# Side-chain changes in a minibinder against a Bacillales response regulator

The binder covered a largely hydrophobic surface on a response regulator from Bacillales, formed by a helix, a neighbouring strand and the adjoining loops. All structures and binding outcomes described here came from computation, and none was measured.

Target sequence: MSECWRVLIADDEPWIREGIRDAVSWERYQMSVSAEAENGEEAFELALKHGIDLLIVDLNMPIVNGITLMKKLRGALPQCRFVIVTGYDQFAYAQEAIRLNVDDYLLKPVDPAHLEQVLEKISLSLAAEKRSSASKSLPSSIFNKTSAF

Starting binder sequence (92 residues): MSASRRRFEVRRFLNTVEDVSGEYEDIRRAARLQGEDSEQRFLDLFDDVMDAHEEVRAAPPGDEQDAALEEAVRILKKFIRFAAAALKAAAQ

Predicted starting complex, target first:
């Protein structure tokens, strides 16, 4: 059975989260929306709890904004992918987010076709990274030959 | 659209154009790093933004300005998508 990448959608507006969740068939990209959050503090907790592989995040959230959230998650979930979703009037955040090496940047309202292109690219990248990681192993030099015979 | 809502949306648009204009040189440089075709794309899109900006400012309040604003926001979004992609590529 193929792995299912875990997605968190973080935005303080419930209709925006619903729109993103309903825009695509997540199973097509071997993904599942595992959690949703309405602020950055909740998003951080849920991301750790569920072991999120992809965060779709609004930059302008209450309590902990999306920039601060991504900075915290870089340390805690270094393999987590980030897709920014925000209003066109938040361009200043776009430049700061780019310094965090985000995977993509989407404007609200999210175009389903654009979201699908982003998810396909991320799904392929995640699968390739897992395959590469699985083919590399640490040297077995610590094999205890149980020479203790 | 109500007059109060229209004033808010016009201000939001105008402020955003000011913000992206302040980043003109950085975005242009980022686009040029992706090639001369990309830099030309930047110039064309920015011209479209400035034309749309003028049309919103020139339109009388009411349905005419609402239509100009809707089109201008579409144009500005197109530019912002391009700009974000160019800046991201240049940061690689």
């Amino acid at each position: 059975m193929s792995e299912c990448w875990r997605v968190l959608i973080a935005d303080d507006e419930p209709w925006i989260r619903e729109g993103i969740r309903d825009a695509v068939s997540w199973e097509r990209y071997q993904m599942s929306v595992s959690a949703e959050a309405e602020n950055g503090e909740e998003a951080f907790e849920l991301a750790l709890k569920h072991g999120i592989d992809l965060l779709i995040v609004d930059l302008n959230m209450p309590i902990v904004n999306g920039i601060t959230l991504m900075k915290k998650l870089r340390g805690a979930l270094p393999q987590c992918r980030f897709v920014i979703v925000t209003g066109y009037d938040q361009f200043a955040y776009a430049q700061e987010a780019i310094r965090l090496n985000v995977d993509d940047y989407l404007l609200k309202p999210v175009d389903p076709a654009h979201l699908e292109q982003v998810l396909e690219k991320i799904s392929l990248s995640l699968a390739a990274e897992k395959r590469s990681s699985a083919s590399k192993s640490l040297p077995s030099s610590i094999f205890n030959k149980t020479s203790a015979f | 659209m109500s007059a109060s809502r229209r004033r808010f949306e016009v201000r939001r648009f105008l402020n955003t154009v000011e913000d992206v204009s302040g980043e003109y040189e950085d975005i242009r440089r980022a686009a040029r790093l992706q090639g001369e075709d990309s830099e030309q794309r930047f110039l064309d899109l920015f011209d479209d933004v400035m034309d749309a900006h003028e049309e919103v400012r020139a339109a009388p309040p009411g349905d005419e300005q609402d239509a100009a604003l809707e089109e201008a926001v579409r144009i500005l979004k197109k530019f912002i998508r391009f700009a974000a992609a160019a800046l991201k590529a240049a940061a690689q």

Binder helix 1 lay against target Y88, D89, F91 and Q95, while helix 3 ran from Y88 and F91 across L107 and Y105 to I98 and D103. Each design was made from, and compared with, the best one so far, termed the reference.

## F13V, K77Y and L87Y

With F13V, K77Y and L87Y, predicted affinity fell sharply, and no reliable binding mode emerged. Binder K77 had rested on target Y88 and L107 and hydrogen-bonded to the K108 backbone, an arrangement that a rigid tyrosine may not reproduce. Binder F13 had grazed target Y88 and binder L87 had met I98, so any of the changes could have contributed.

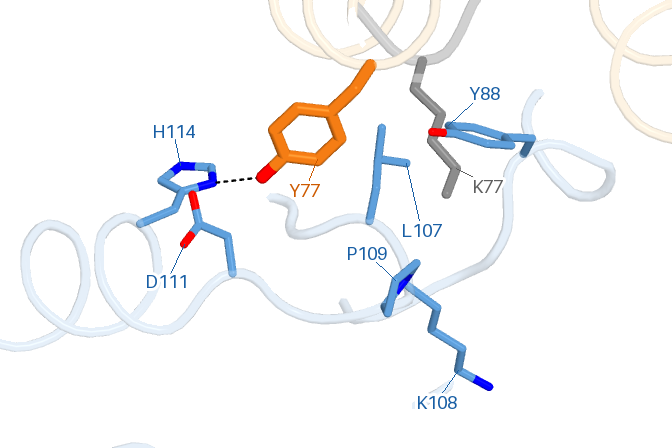
K77Y near target Y88, L107 and K108, with the old side chain in gray, the new one in orange and target residues in blue. Each close-up shows one of several predicted models, with close polar atoms joined by dashes; a bond that most other predictions lack is treated as absent in the text.

## E23M, K77F and A84Q

With E23M, K77F and A84Q introduced, computed affinity dropped steeply, leaving the binder's placement uncertain. Phenylalanine cannot donate lysine's side-chain hydrogen bond, and glutamine may have crowded target Y105, where binder A84 had sat. E23M also removed a hydrogen-bond partner of target Q95. These effects were not separated.

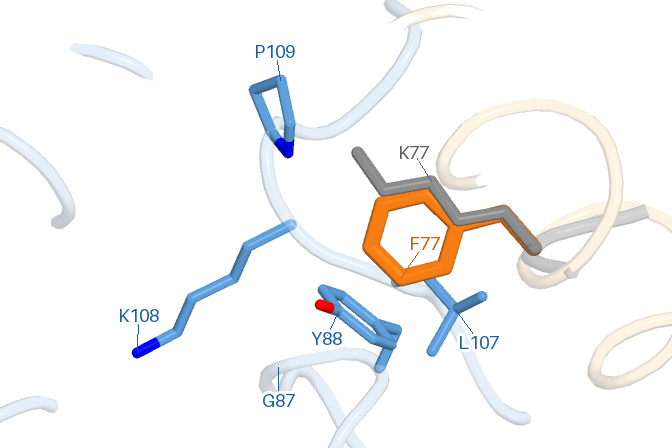
K77F near target Y88, L107 and K108, with the variant superimposed on the reference pose.

## E9D and F13A

When E9D and F13A were applied, binding was predicted to weaken greatly, and no dependable complex was obtained. Both binder residues had only brushed target Y88, so their contacts did not explain the loss. Removing the phenylalanine ring may have disturbed the binder's own packing.

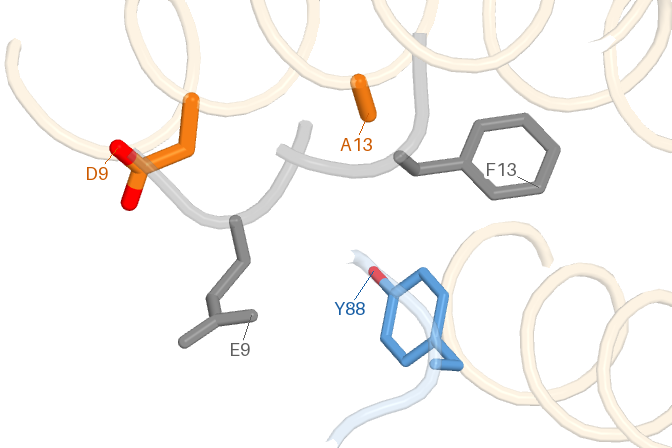
F13A and E9D beside target Y88, overlaid on the reference pose.

## E23M and R57Q

The E23M and R57Q design looked like an improvement in predicted binding and became the reference. Binder M23 lay against target F91 and Q95, as glutamate had, but without the hydrogen bond to Q95. Its flexible, nonpolar side chain plausibly suited the aromatic ring better. Binder position 57, on helix 2, had no persistent target contact, although an indirect contribution remained possible. Elsewhere, binder I27 and L87 lost contact with target F91 and I98, respectively.

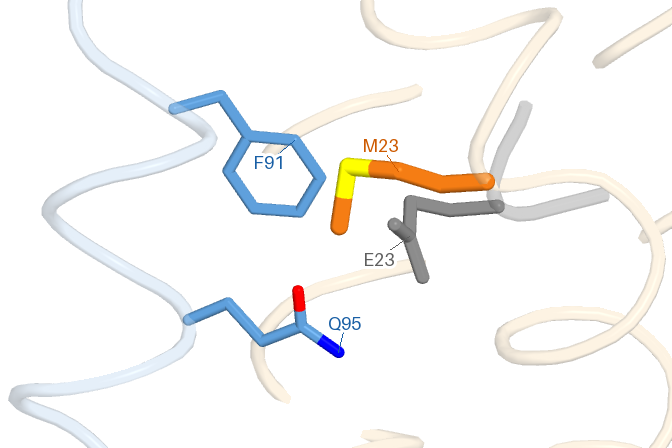
E23M beside target F91 and Q95.

## R12V and M23S

The binder carrying R12V and M23S substantially underperformed the reference in modelled binding. Binder V12 still touched target D89, but arginine's salt bridge to it and packing against Y88 were gone. Binder S23 hydrogen-bonded to target Q95 without reaching F91. Lost charge pairing and aromatic coverage probably outweighed the return of binder I27 and L87 to target F91 and I98.

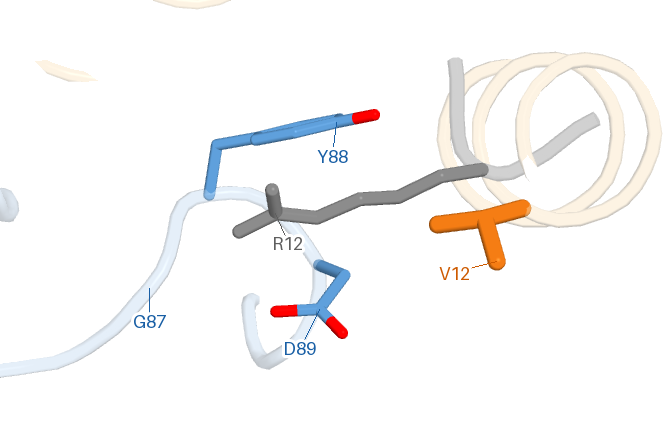
R12V beside target G87, Y88 and D89.

## D37E and A84S

Predicted binding by the D37E and A84S variant trailed that of the reference. Binder position 37 made no lasting target contact in either form, and binder S84 met target Y105 as alanine had. The contacts thus offered no clear explanation, though partly burying a hydroxyl group may have carried a desolvation cost.

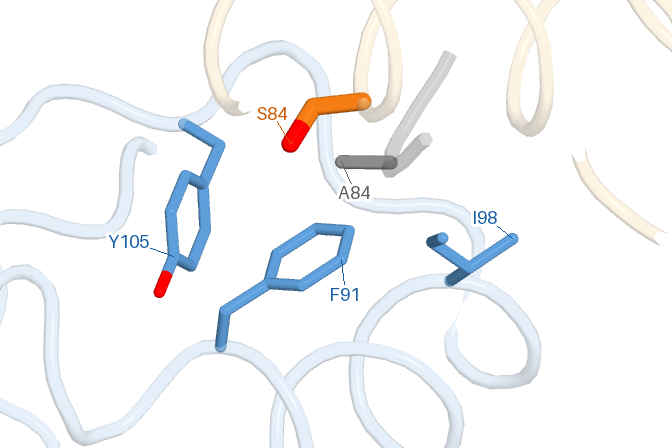
A84S among target F91, I98 and Y105.

## T16V and V73E

With T16V and V73E, expected affinity declined markedly, and the binder could not be placed with confidence. Binder T16 had contacted target Y88 and D89, and binder V73 had also leaned on Y88. Glutamate may have been poorly tolerated against that ring, near an acidic residue, while valine removed a hydroxyl group from the same neighbourhood.

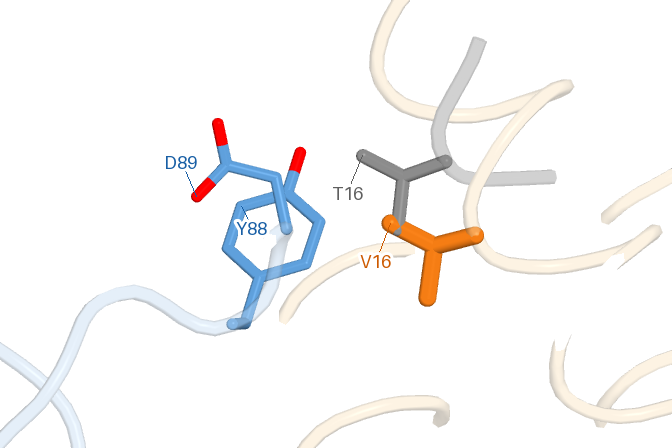
T16V beside target Y88 and D89.

## R12E and L87M

With R12E and L87M introduced, modelled affinity fell far below that of the reference, with no convincing bound arrangement. Reversing the charge of binder R12 probably replaced its salt bridge to target D89 with repulsion, consistent with the earlier loss involving R12V. The effect of changing binder L87, which lay against target Q95 in this reference, was unresolved.

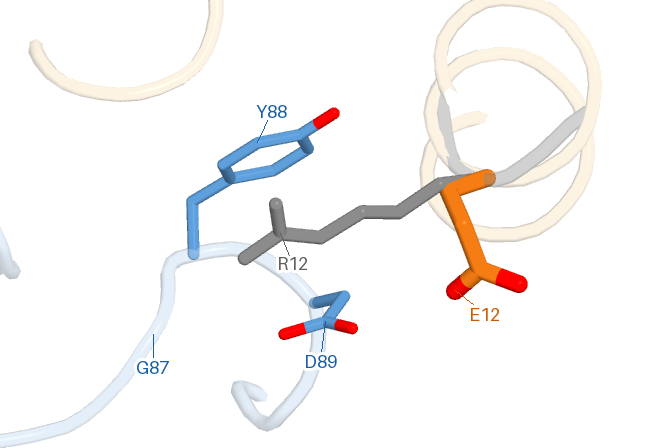
R12E near target Y88 and D89, superimposed on the reference pose.

## D37E and K88L

When D37E and K88L were applied, binding was predicted to strengthen, and both changes were carried forward. Binder K88 had touched target I98 in the reference, whereas leucine reached I98, V102 and D104, suggesting a better fit to this partly nonpolar edge. Binder A84 also gained contact with target F91, and binder L87 regained I98. Binder E37 remained without a steady partner and had also appeared in a poorer design, making leucine the likelier, though unproven, cause.

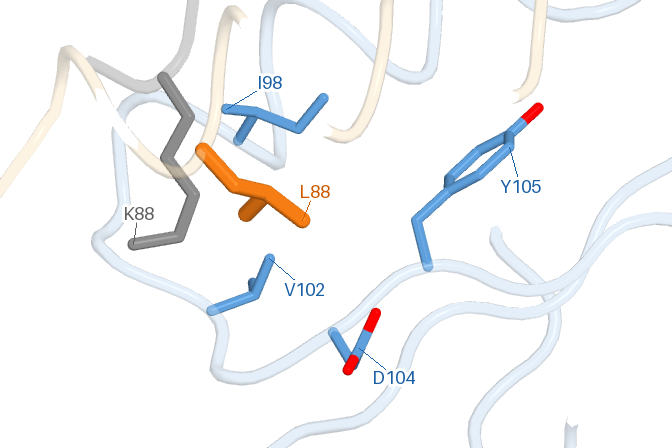
K88L among target I98, V102, D104 and Y105.

## S2P, V20A and L88K

The S2P, V20A and L88K design looked like a step forward in computed binding and replaced the reference. Binder V20 had by then only skimmed target F91, whereas alanine settled against it. The smaller side chain may have let helix 1 sit closer, since binder D26 and I27 gained contacts with target Q95 and F91. Binder K77 also recovered its hydrogen bond to the target K108 backbone, while binder A84 left F91.

The restored binder K88 exchanged leucine's contacts for target D103 and lay near the like-charged target K121, so the gain did not establish that lysine was preferable. Binder position 2, in a loop, had no sustained target contact before or after.

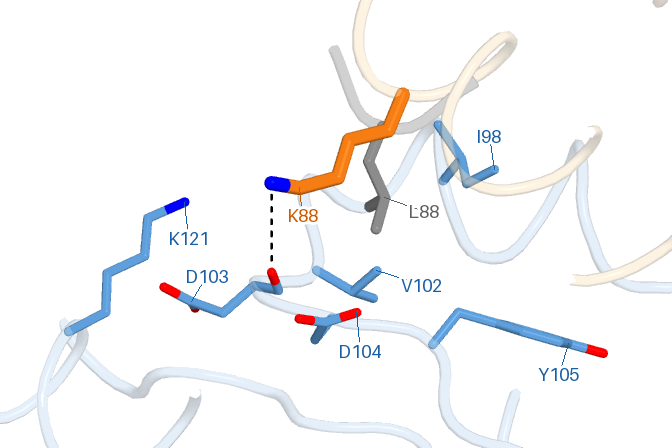
L88K near target I98, V102, D103 and K121.

## A20L, K77M and R81Q

Carrying A20L, K77M and R81Q, the binder fell well short of the reference in predicted binding and had no trustworthy pose. Leucine added bulk where binder A20 had fitted against target F91. Methionine kept much of the length of binder K77 but lacked its charged, hydrogen-bonding tip, and glutamine shortened the side chain with which binder R81 had covered target L107. Each was a plausible contributor.

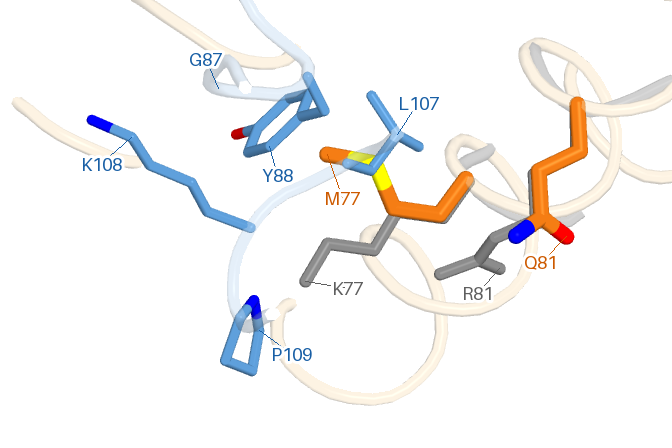
K77M and R81Q near target Y88, L107 and K108, overlaid on the reference pose.

## K77D and F79A

Computed binding by the K77D and F79A variant lagged far behind that of the reference, and its orientation was uncertain. Aspartate was probably too short to span target Y88 and L107, and could not donate a hydrogen bond to the K108 backbone. Binder F79 had made only glancing contact with target F91, but may have supported the helical bundle.

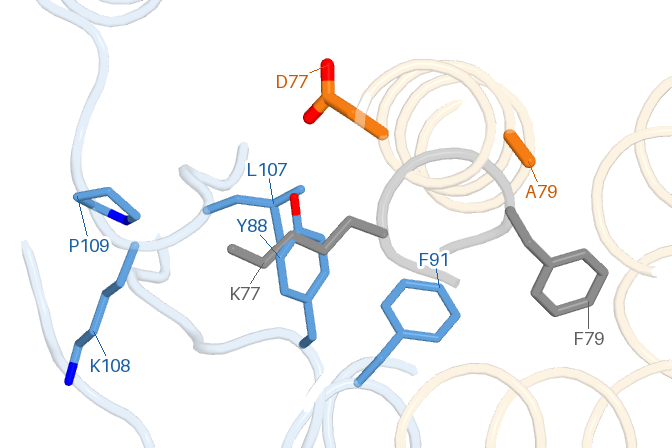
K77D and F79A near target Y88, F91, L107 and K108.

## D19N and L43F

With D19N and L43F, predicted affinity fell. Binder N19 retained aspartate's contact with target A92, and binder position 43, on helix 2, engaged the target steadily in neither design. The contacts left the decline unexplained; the lost charge or altered packing within the binder may have mattered.

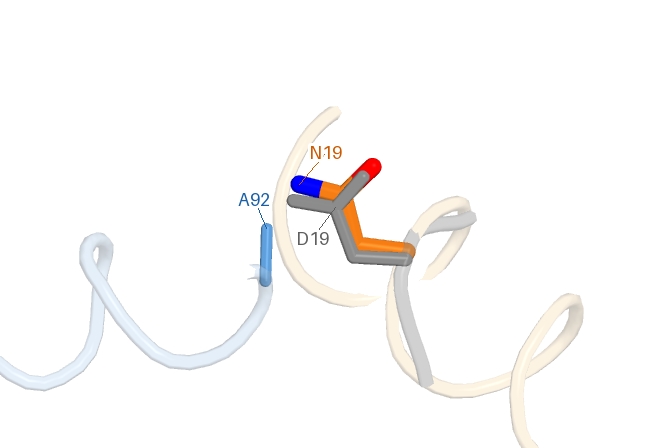
D19N beside target A92.

## R81F and K88S

With R81F and K88S introduced, expected affinity dropped sharply, and the modelled complex was unreliable. Binder R81 had lain across target L107, and binder K88 against target D103. Serine should have relieved any repulsion from target K121, but its short reach, the shape of phenylalanine or the loss of positive charge may have cost more.

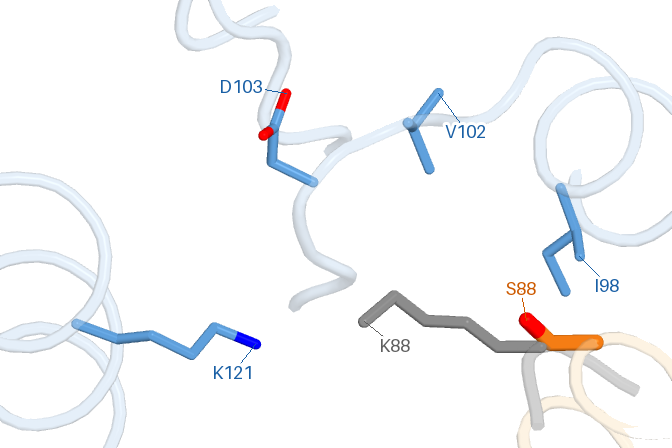
K88S near target I98, V102, D103 and K121.

## L76Y and K77W

When L76Y and K77W were applied, association with the target was predicted to weaken severely, and no well-supported pose remained. Binder L76 and K77 had both fitted against target Y88. Large rings probably crowded that site, and tryptophan was unlikely to preserve the hydrogen bond to the target K108 backbone.

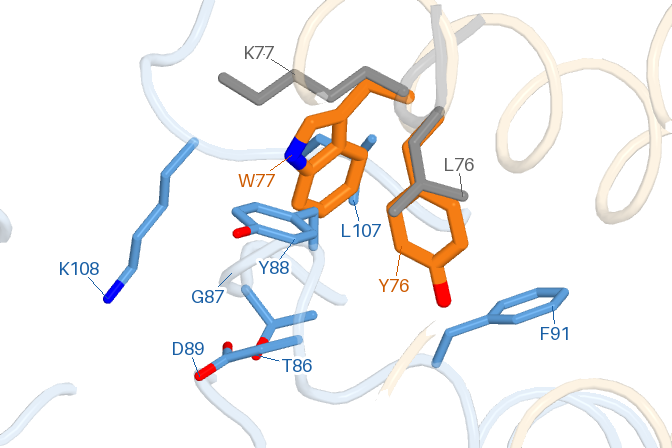
K77W and L76Y near target Y88, F91, L107 and K108, superimposed on the reference pose.

## The design combining S2P, V20A, E23M, D37E and R57Q

The best design overall was the reference established by S2P, V20A and L88K, which retained E23M, R57Q and D37E and returned position 88 to its original lysine. Its predicted binding was far better than that of the starting binder, and its interface was modelled with confidence.

Final binder sequence: MPASRRRFEVRRFLNTVEDASGMYEDIRRAARLQGEESEQRFLDLFDDVMDAHEEVQAAPPGDEQDAALEEAVRILKKFIRFAAAALKAAAQ

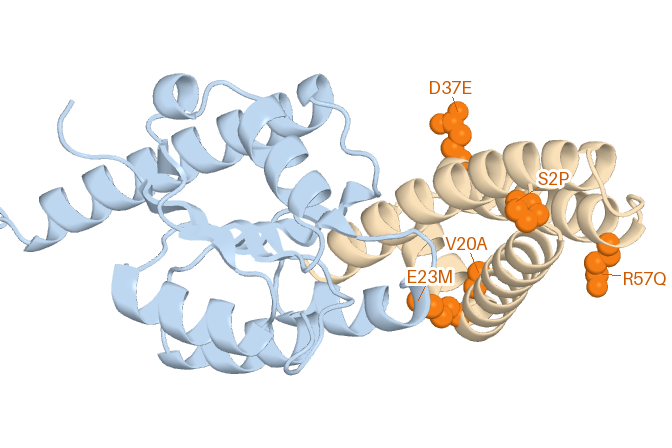
The final complex, with the target in pale blue, the binder in pale orange and side chains that differ from the start as orange spheres.

## What the predictions favored

The predictions favored close, largely aliphatic packing around target Y88 and F91. Binder T16, V73, L76 and I80 surrounded Y88, while A20, M23, I27, I80 and A83 covered F91, with a small residue at 20 and a flexible nonpolar one at 23. Long basic binder residues combined packing with polar bonds: R12 paired with target D89, and K77 bonded to the target K108 backbone. Further along helix 3, the preferred design kept R81 over target L107, a small nonpolar A84 against Y105, and L87 against Q95 and I98. Both leucine and lysine at binder position 88 appeared in improved designs.

Because changes were always made in groups, individual preferences remained inferences. The most consistent warning was against replacing binder K77 or R12, as every such design fared far worse. The predictions also disfavored designs that added bulk at binder positions 20 or 76, charge at 73 or polarity at 84, replaced R81, or removed the rings of F13 or F79.